# Mutations in a minibinder against a Bacillota helix-turn-helix protein

The target was a DNA-binding helix-turn-helix protein from Bacillota.

Target sequence: MYIPKSSEIKRRRLEAGYNCQELSLRAGLPKNAIYRIELDQSRYTYPIRARAIAKALRCKVEDIFTITEGA

Starting minibinder: SYLLSKEEAMDLLDRFYDSWVDKNLGGKSVSKLSKKQKKELKKVIEKYDYFEDLIFSGKFSESDFKEMLDFFKSQ

Structure prediction before any mutation:
């Protein structure tokens, strides 16, 4: 499981010029997925979501998520 | 239980979605999904968004709850 770096996701999203729904759509996610991550309402993120967000932001998964081994 | 707060309904919807992704897509990145898997994911996301809108608008009825259960349990 991955733990989101919410501030990094927000910073990179704003630099890319996306609102939360636009980033969600670009990543192929439910429309409010990014919004809920940035509100810290999603404690963990599945790898498929994490990789999709990183691809949409053109960065590495490790730039915006911490990989957990025990969760 | 049928009687759920918005937070409880969203938690259940998220658990259904995450369980579906884990069961049907494994740990694959979106870029490695087949055309069939991408179509399935699109259908699931459309249903997720539909139920989420009902939950947040306060229009999430008992029949909507049963429809949500039926959809995700049939996947």
């Amino acid at each position: 499981m991955y733990i989101p770096k919410s501030s990094e996701i927000k910073r990179r999203r704003l630099e890319a010029g996306y609102n939360c729904q636009e980033l969600s759509l670009r990543a192929g996610l439910p429309k409010n997925a990014i919004y809920r991550i940035e509100l810290d309402q999603s404690r963990y993120t599945y790898p498929i979501r994490a990789r999709a967000i990183a691809k949409a932001l053109r960065c590495k998964v490790e730039d915006i998520f911490t990989i957990t081994e025990g969760a | 239980s049928y009687l759920l707060s918005k937070e409880e309904a969203m938690d259940l919807l998220d658990r259904f979605y995450d369980s579906w992704v884990d069961k049907n897509l494994g740990g694959k990145s979106v870029s490695k999904l087949s055309k069939k898997q991408k179509k399935e994911l699109k259908k699931v996301i459309e249903k997720y968004d539909y139920f989420e809108d009902l939950i947040f608008s306060g229009k999430f009825s008992e029949s909507d709850f049963k429809e949500m259960l039926d959809f995700f349990k049939s996947q």

All structures and outcomes were computed rather than measured, with each effect judged by comparing predicted interfaces.

## Step 1: R to I at position 15, F to L at position 56

Mutating the binder from R to I at position 15 and F to L at position 56 was predicted to weaken binding. Neither R15, in helix 1, nor F56, in helix 2, had touched the target consistently, so the contacts did not explain why the variant could not be placed reliably. The starting design remained the parent, the best design so far and the basis for the next step.

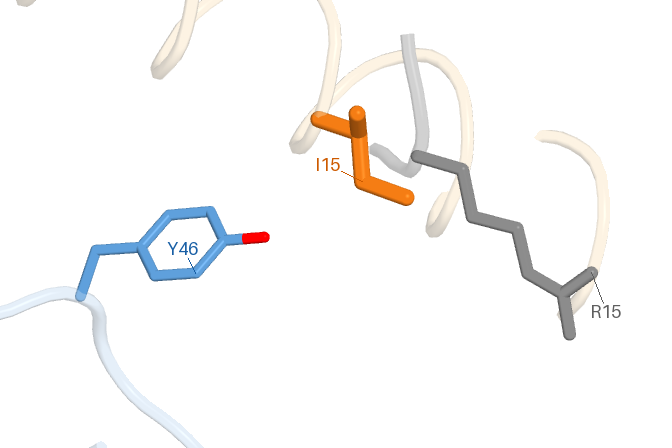
R to I at position 15 near target Y46, with the old side chain in gray, the new one in orange and the target in blue. Only one of the repeated predictions is pictured each time, with dashes for its possible hydrogen bonds; only those that persist from model to model count as bonds in the text.

## Step 2: Y to H at position 17, D to N at position 49

Together, Y to H at position 17 and D to N at position 49 were predicted to strengthen binding. In helix 1, Y17 had rested against target P30 and R49, whereas the smaller histidine lay against target loop residues L29 and P30. In helix 2, binder N49 preserved the aspartate's packing and backbone hydrogen bond with target K31, suggesting that this contact needed no negative charge.

Elsewhere, the backbone of binder G27 gained a hydrogen bond to target K55, while binder V21 eased away from target I48. Neither mutation could be credited alone, and both were carried forward.

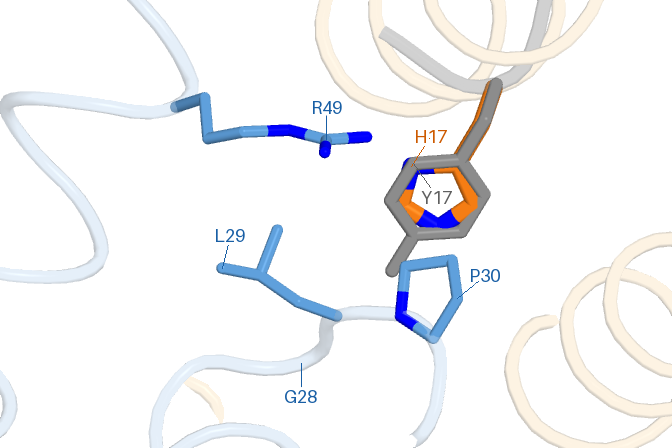
Y to H at position 17 with target G28, L29, P30 and R49, the old binder overlaid on the new pose.

## Step 3: E to L at position 40, I to M at position 45

The combination of E to L at position 40 and I to M at position 45 was predicted to weaken binding greatly. Of these helix 2 residues, E40 had made no lasting contact, while I45 had sat against target L29. The variant had no dependable pose and was dropped. Disturbed hydrophobic packing was a plausible cause, although this step did not separate the mutations.

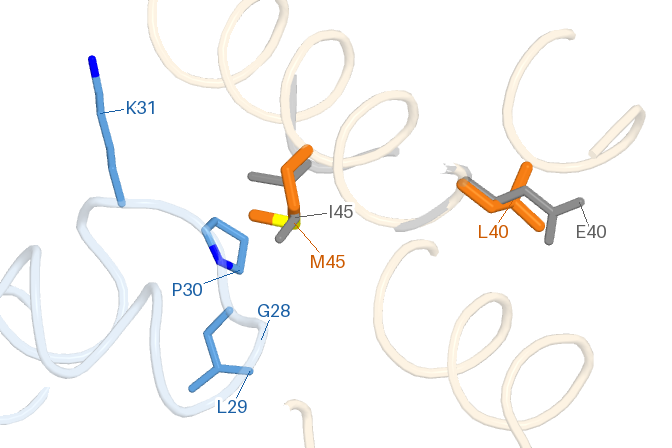
E to L at position 40 and I to M at position 45, overlaid on the earlier pose beside target G28, L29, P30 and K31.

## Step 4: V to S at position 21, Y to F at position 48

Changing V to S at position 21 and Y to F at position 48 was predicted to strengthen binding substantially. In helix 1, V21 had only grazed target I48, and serine made no regular contact. In helix 2, binder F48 kept an aromatic ring against target P30 but, lacking the hydroxyl, gave up the hydrogen bond to target R36.

That arginine now formed a salt bridge with binder E52, so removing the hydroxyl may have freed it for a charged partner. Binder H17 also gained a hydrogen bond to the backbone of target G28, and binder L41 settled against the same glycine. Both mutations entered the parent, their separate contributions unresolved.

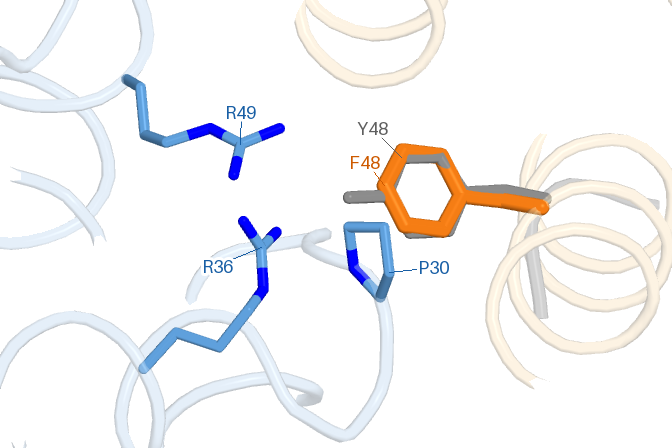
Y to F at position 48 with target P30, R36 and R49.

## Step 5: R to I at position 15, Q to E at position 37

Predicted binding was essentially unchanged by R to I at position 15 with Q to E at position 37. In this parent, binder R15 leaned on target Y46, and isoleucine did likewise. Position 37, in helix 2, had no persistent contact as either amide or acid. The parent was retained.

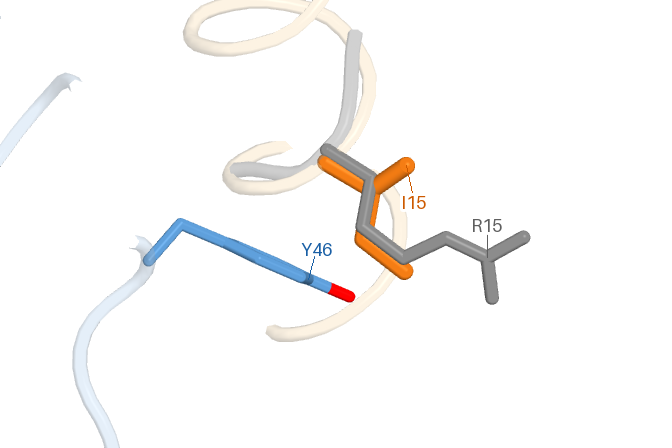
R to I at position 15 beside target Y46.

## Step 6: I to M at position 45, F to L at position 56

Pairing I to M at position 45 with F to L at position 56 was predicted to weaken binding severely. Binder I45 had packed against target L29 and P30, whereas F56 had no stable partner on the target. No reliable complex emerged, and the pair was discarded. Suspicion fell on the methionine, shared with step 3.

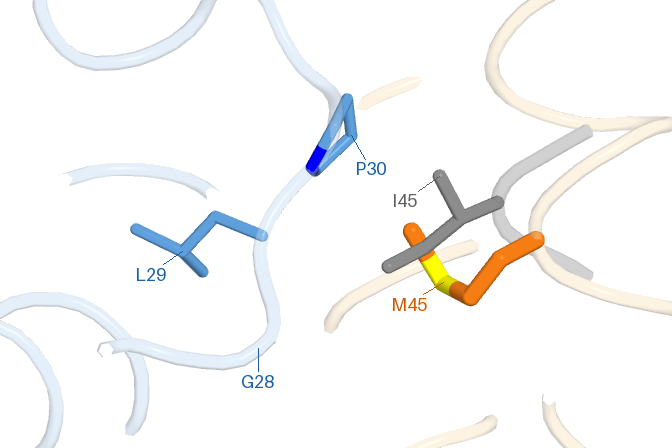
I to M at position 45 with target G28, L29 and P30.

## Step 7: R to I at position 15

Alone, R to I at position 15 left predicted binding about the same and was not adopted. Either side chain lay against target Y46, which suggested that a nonpolar stretch sufficed there. This hinted that the leucine at position 56 had contributed to the loss in step 1, although that parent was different.

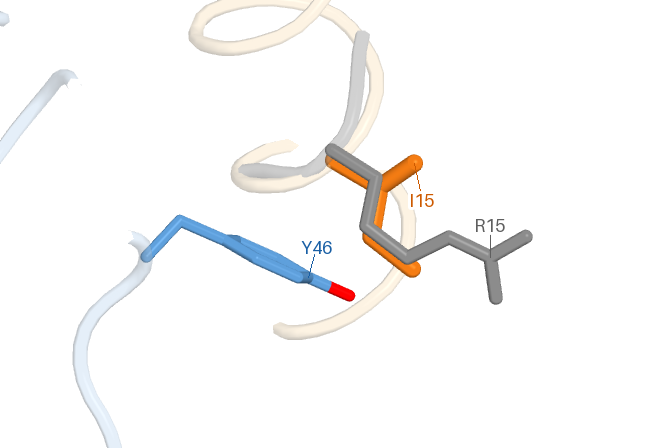
R to I at position 15 and the nearby target Y46.

## Step 8: I to M at position 45

The single mutation I to M at position 45 was predicted to weaken binding sharply. Isoleucine had fitted against target L29 and P30, but the methionine variant could not be positioned with confidence and was set aside. Hydrophobicity was apparently insufficient: the loop may suit a compact, branched side chain better than a long, flexible one. This mutation could account for the loss in step 6, and probably that in step 3.

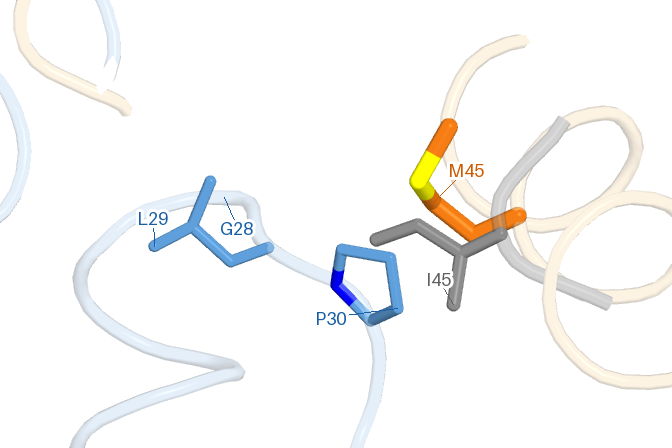
I to M at position 45, overlaid on the earlier pose with target G28, L29 and P30.

## Step 9: S to K at position 63

Exchanging S to K at position 63 made no appreciable difference to predicted binding. This helix 3 position did not engage the target with either residue, so the added positive charge presumably had little to act on. The parent stayed as it was.

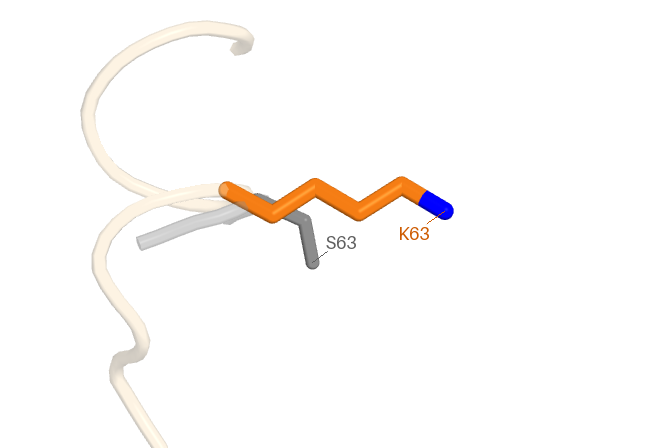
S to K at position 63, with no target residue near enough to be drawn.

## Step 10: D to Y at position 11

Binding was predicted to weaken with D to Y at position 11. The aspartate, in helix 1, had merely brushed target Y46, while tyrosine both packed against it and hydrogen-bonded to it. However, binder D18 lost its own packing with Y46. The bulky ring may have gained its contacts at the expense of a better arrangement along the helix, and it was not kept.

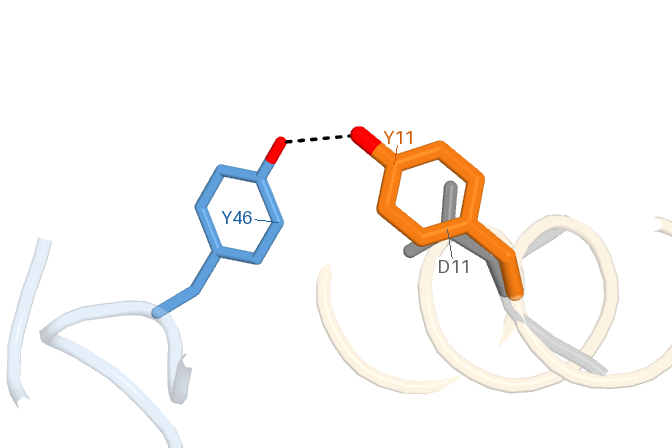
D to Y at position 11 beside target Y46.

## Step 11: R to I at position 15, I to M at position 45

Combining R to I at position 15 with I to M at position 45 was predicted to weaken binding greatly. In the parent, R15 met target Y46 and I45 met target L29 and P30, but the variant's placement was too uncertain to assign contacts. Steps 7 and 8 pointed to methionine as the cause. Neither mutation was retained.

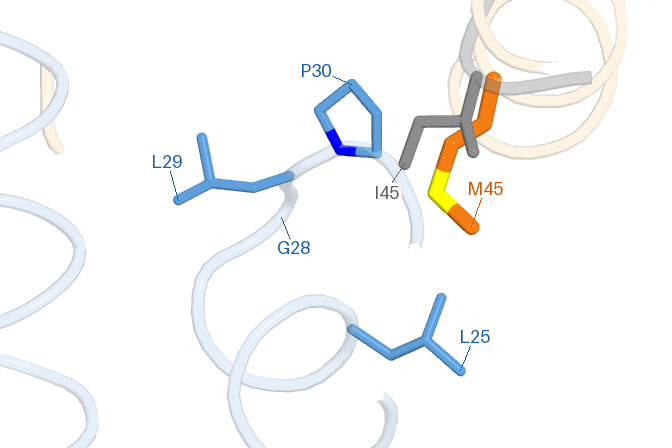
I to M at position 45, overlaid on the earlier pose with target L25, G28, L29 and P30.

## Step 12: M to I at position 10

With M to I at position 10, predicted binding held roughly steady. Both side chains only skimmed target R36 from helix 1, so their difference in shape probably mattered little. The parent kept its methionine.

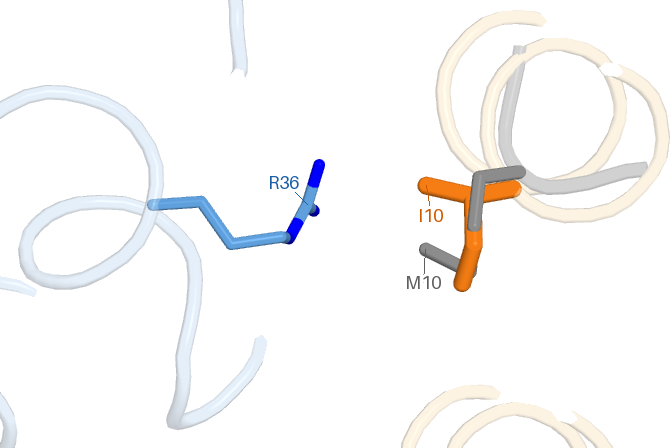
M to I at position 10 near target R36.

## Step 13: N to W at position 49

A large weakening of binding was predicted for N to W at position 49. The binder's asparagine had nestled against target K31 and hydrogen-bonded to its backbone. Tryptophan was probably too large for so close an approach and unable to reproduce the amide's bonding geometry. The variant lacked a trustworthy pose and was dropped.

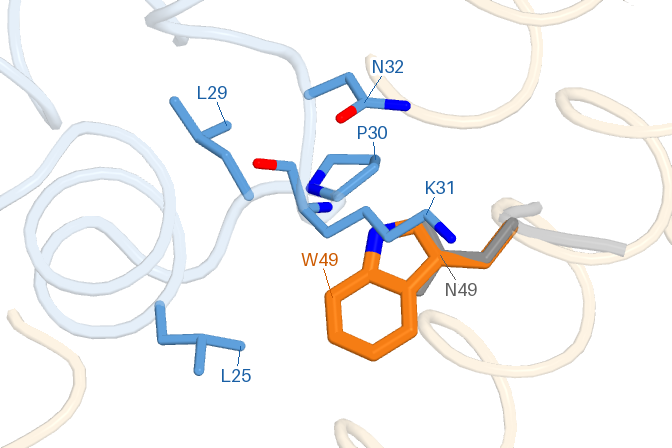
N to W at position 49, overlaid on the earlier pose with target L25, L29, P30, K31 and N32.

## Step 14: D to E at position 18

The mutation D to E at position 18 was predicted to strengthen binding. From helix 1, aspartate had packed against target Y46, I48 and R49 and formed a salt bridge with that arginine. Glutamate lay along target Y46, P47 and I48 and instead hydrogen-bonded to the backbone of target I48 and R49. Its extra methylene probably let the carboxylate reach backbone amides exposed at the start of a target helix, a favorable site for negative charge.

Target Y46 also gained a hydrogen bond from binder D11 and packing from binder D14, while binder S21 came against target I48. In exchange, binder H17 lost its contacts with target G28 and P30, and binder G27 its hydrogen bond to target K55. The variant became the parent.

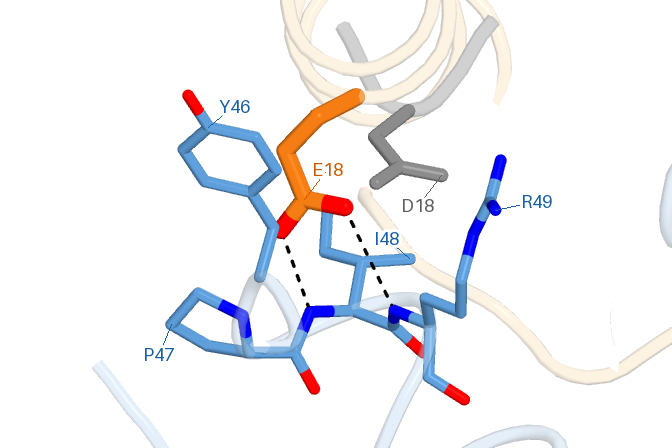
D to E at position 18 with target Y46, P47, I48 and R49.

## Step 15: D to W at position 14

Mutating D to W at position 14 was predicted to weaken binding drastically. This helix 1 aspartate had formed salt bridges with target R36 and R49 while touching target Y46. Tryptophan removed the charge and added bulk between the arginines, either of which could explain the absence of a well-defined complex. D14 was retained.

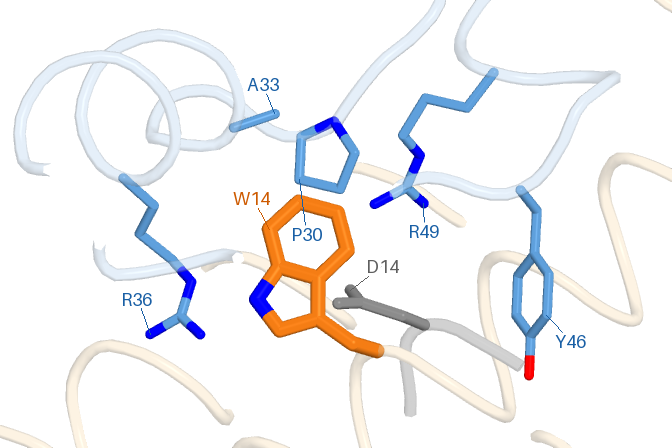
D to W at position 14 with target P30, A33, R36, Y46 and R49.

## Step 16: D to A at position 53

Predicted binding weakened steeply with D to A at position 53. The aspartate, in helix 2, had formed a salt bridge with target K31, which alanine could not supply. The variant could not be placed reliably and was discarded, suggesting that this charge pair helped hold the helix against the target loop.

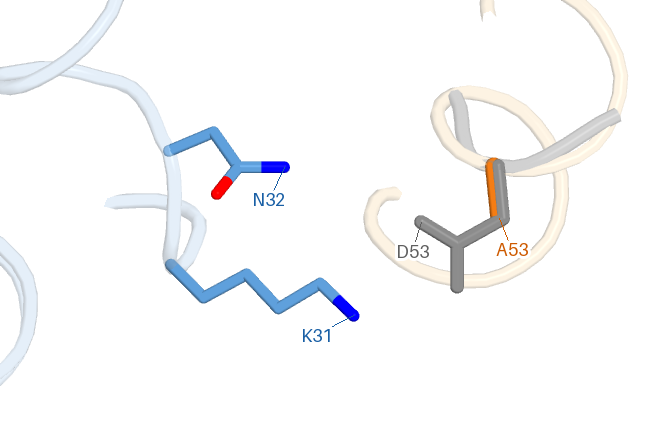
D to A at position 53, overlaid on the earlier pose with target K31 and N32.

## Step 17: N to L at position 49

The change from N to L at position 49 was predicted to weaken binding severely. Leucine is close to asparagine in size, but its side chain cannot hydrogen-bond to the backbone of target K31. No convincing pose resulted, and the binder kept N49. Since aspartate and asparagine were both accommodated while leucine and tryptophan were not, the position appeared to require a small polar group.

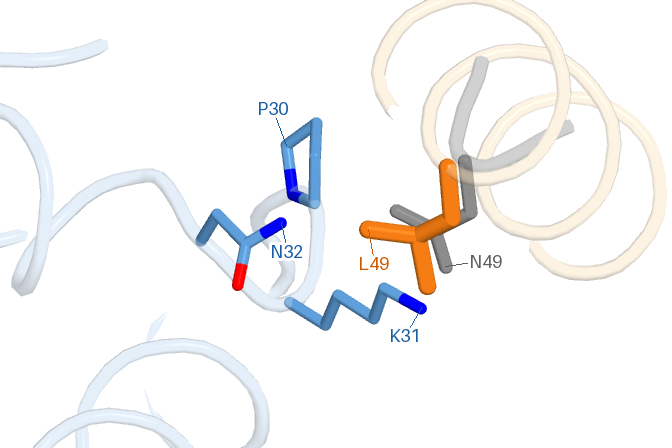
N to L at position 49, overlaid on the earlier pose with target P30, K31 and N32.

## The resulting design

The best design overall arose in step 14. It carried Y to H at position 17, D to E at position 18, V to S at position 21, Y to F at position 48 and D to N at position 49. Its interface was modelled with confidence, and it was predicted to bind far more strongly than the starting design.

Final sequence: SYLLSKEEAMDLLDRFHESWSDKNLGGKSVSKLSKKQKKELKKVIEKFNYFEDLIFSGKFSESDFKEMLDFFKSQ

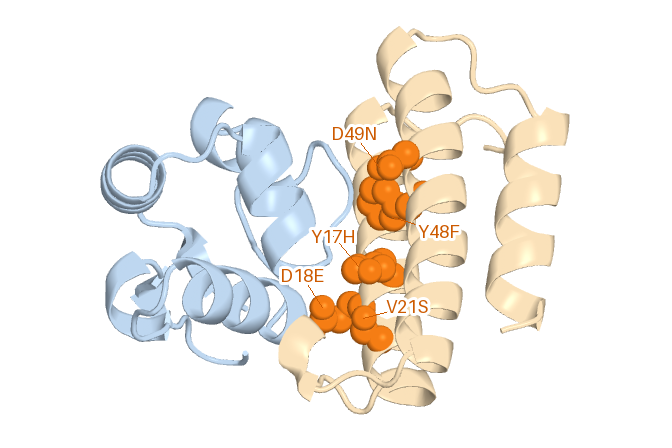
The whole final complex, with the target in pale blue, the binder in pale orange and side chains that differ from the start as orange spheres.

## What the target wanted from a binder

On binder helix 1, the predictions favored well-placed acids: D14 between target R36 and R49, and E18 reaching the backbone of target I48 and R49. Binder H17, which ended up hydrogen-bonded to target R49, and binder S21 were each favored only as part of a pair of mutations.

On helix 2, they favored a close match to the target loop from L29 to N32. This meant a branched hydrophobic I45 against target L29 and P30, an aromatic F48 on P30, a small polar N49 at the backbone of target K31, and an acidic D53 at its side chain. Binder E52 linked target N32 and R36, although it was never varied.

Binder positions 10, 15, 37 and 63 tolerated the substitutions tried. The predictions argued against methionine at position 45, hydrophobic residues at 49, and trading the acid for tryptophan at 14 or alanine at 53. They also disfavored tyrosine at 11, despite the closer contact it made with the target.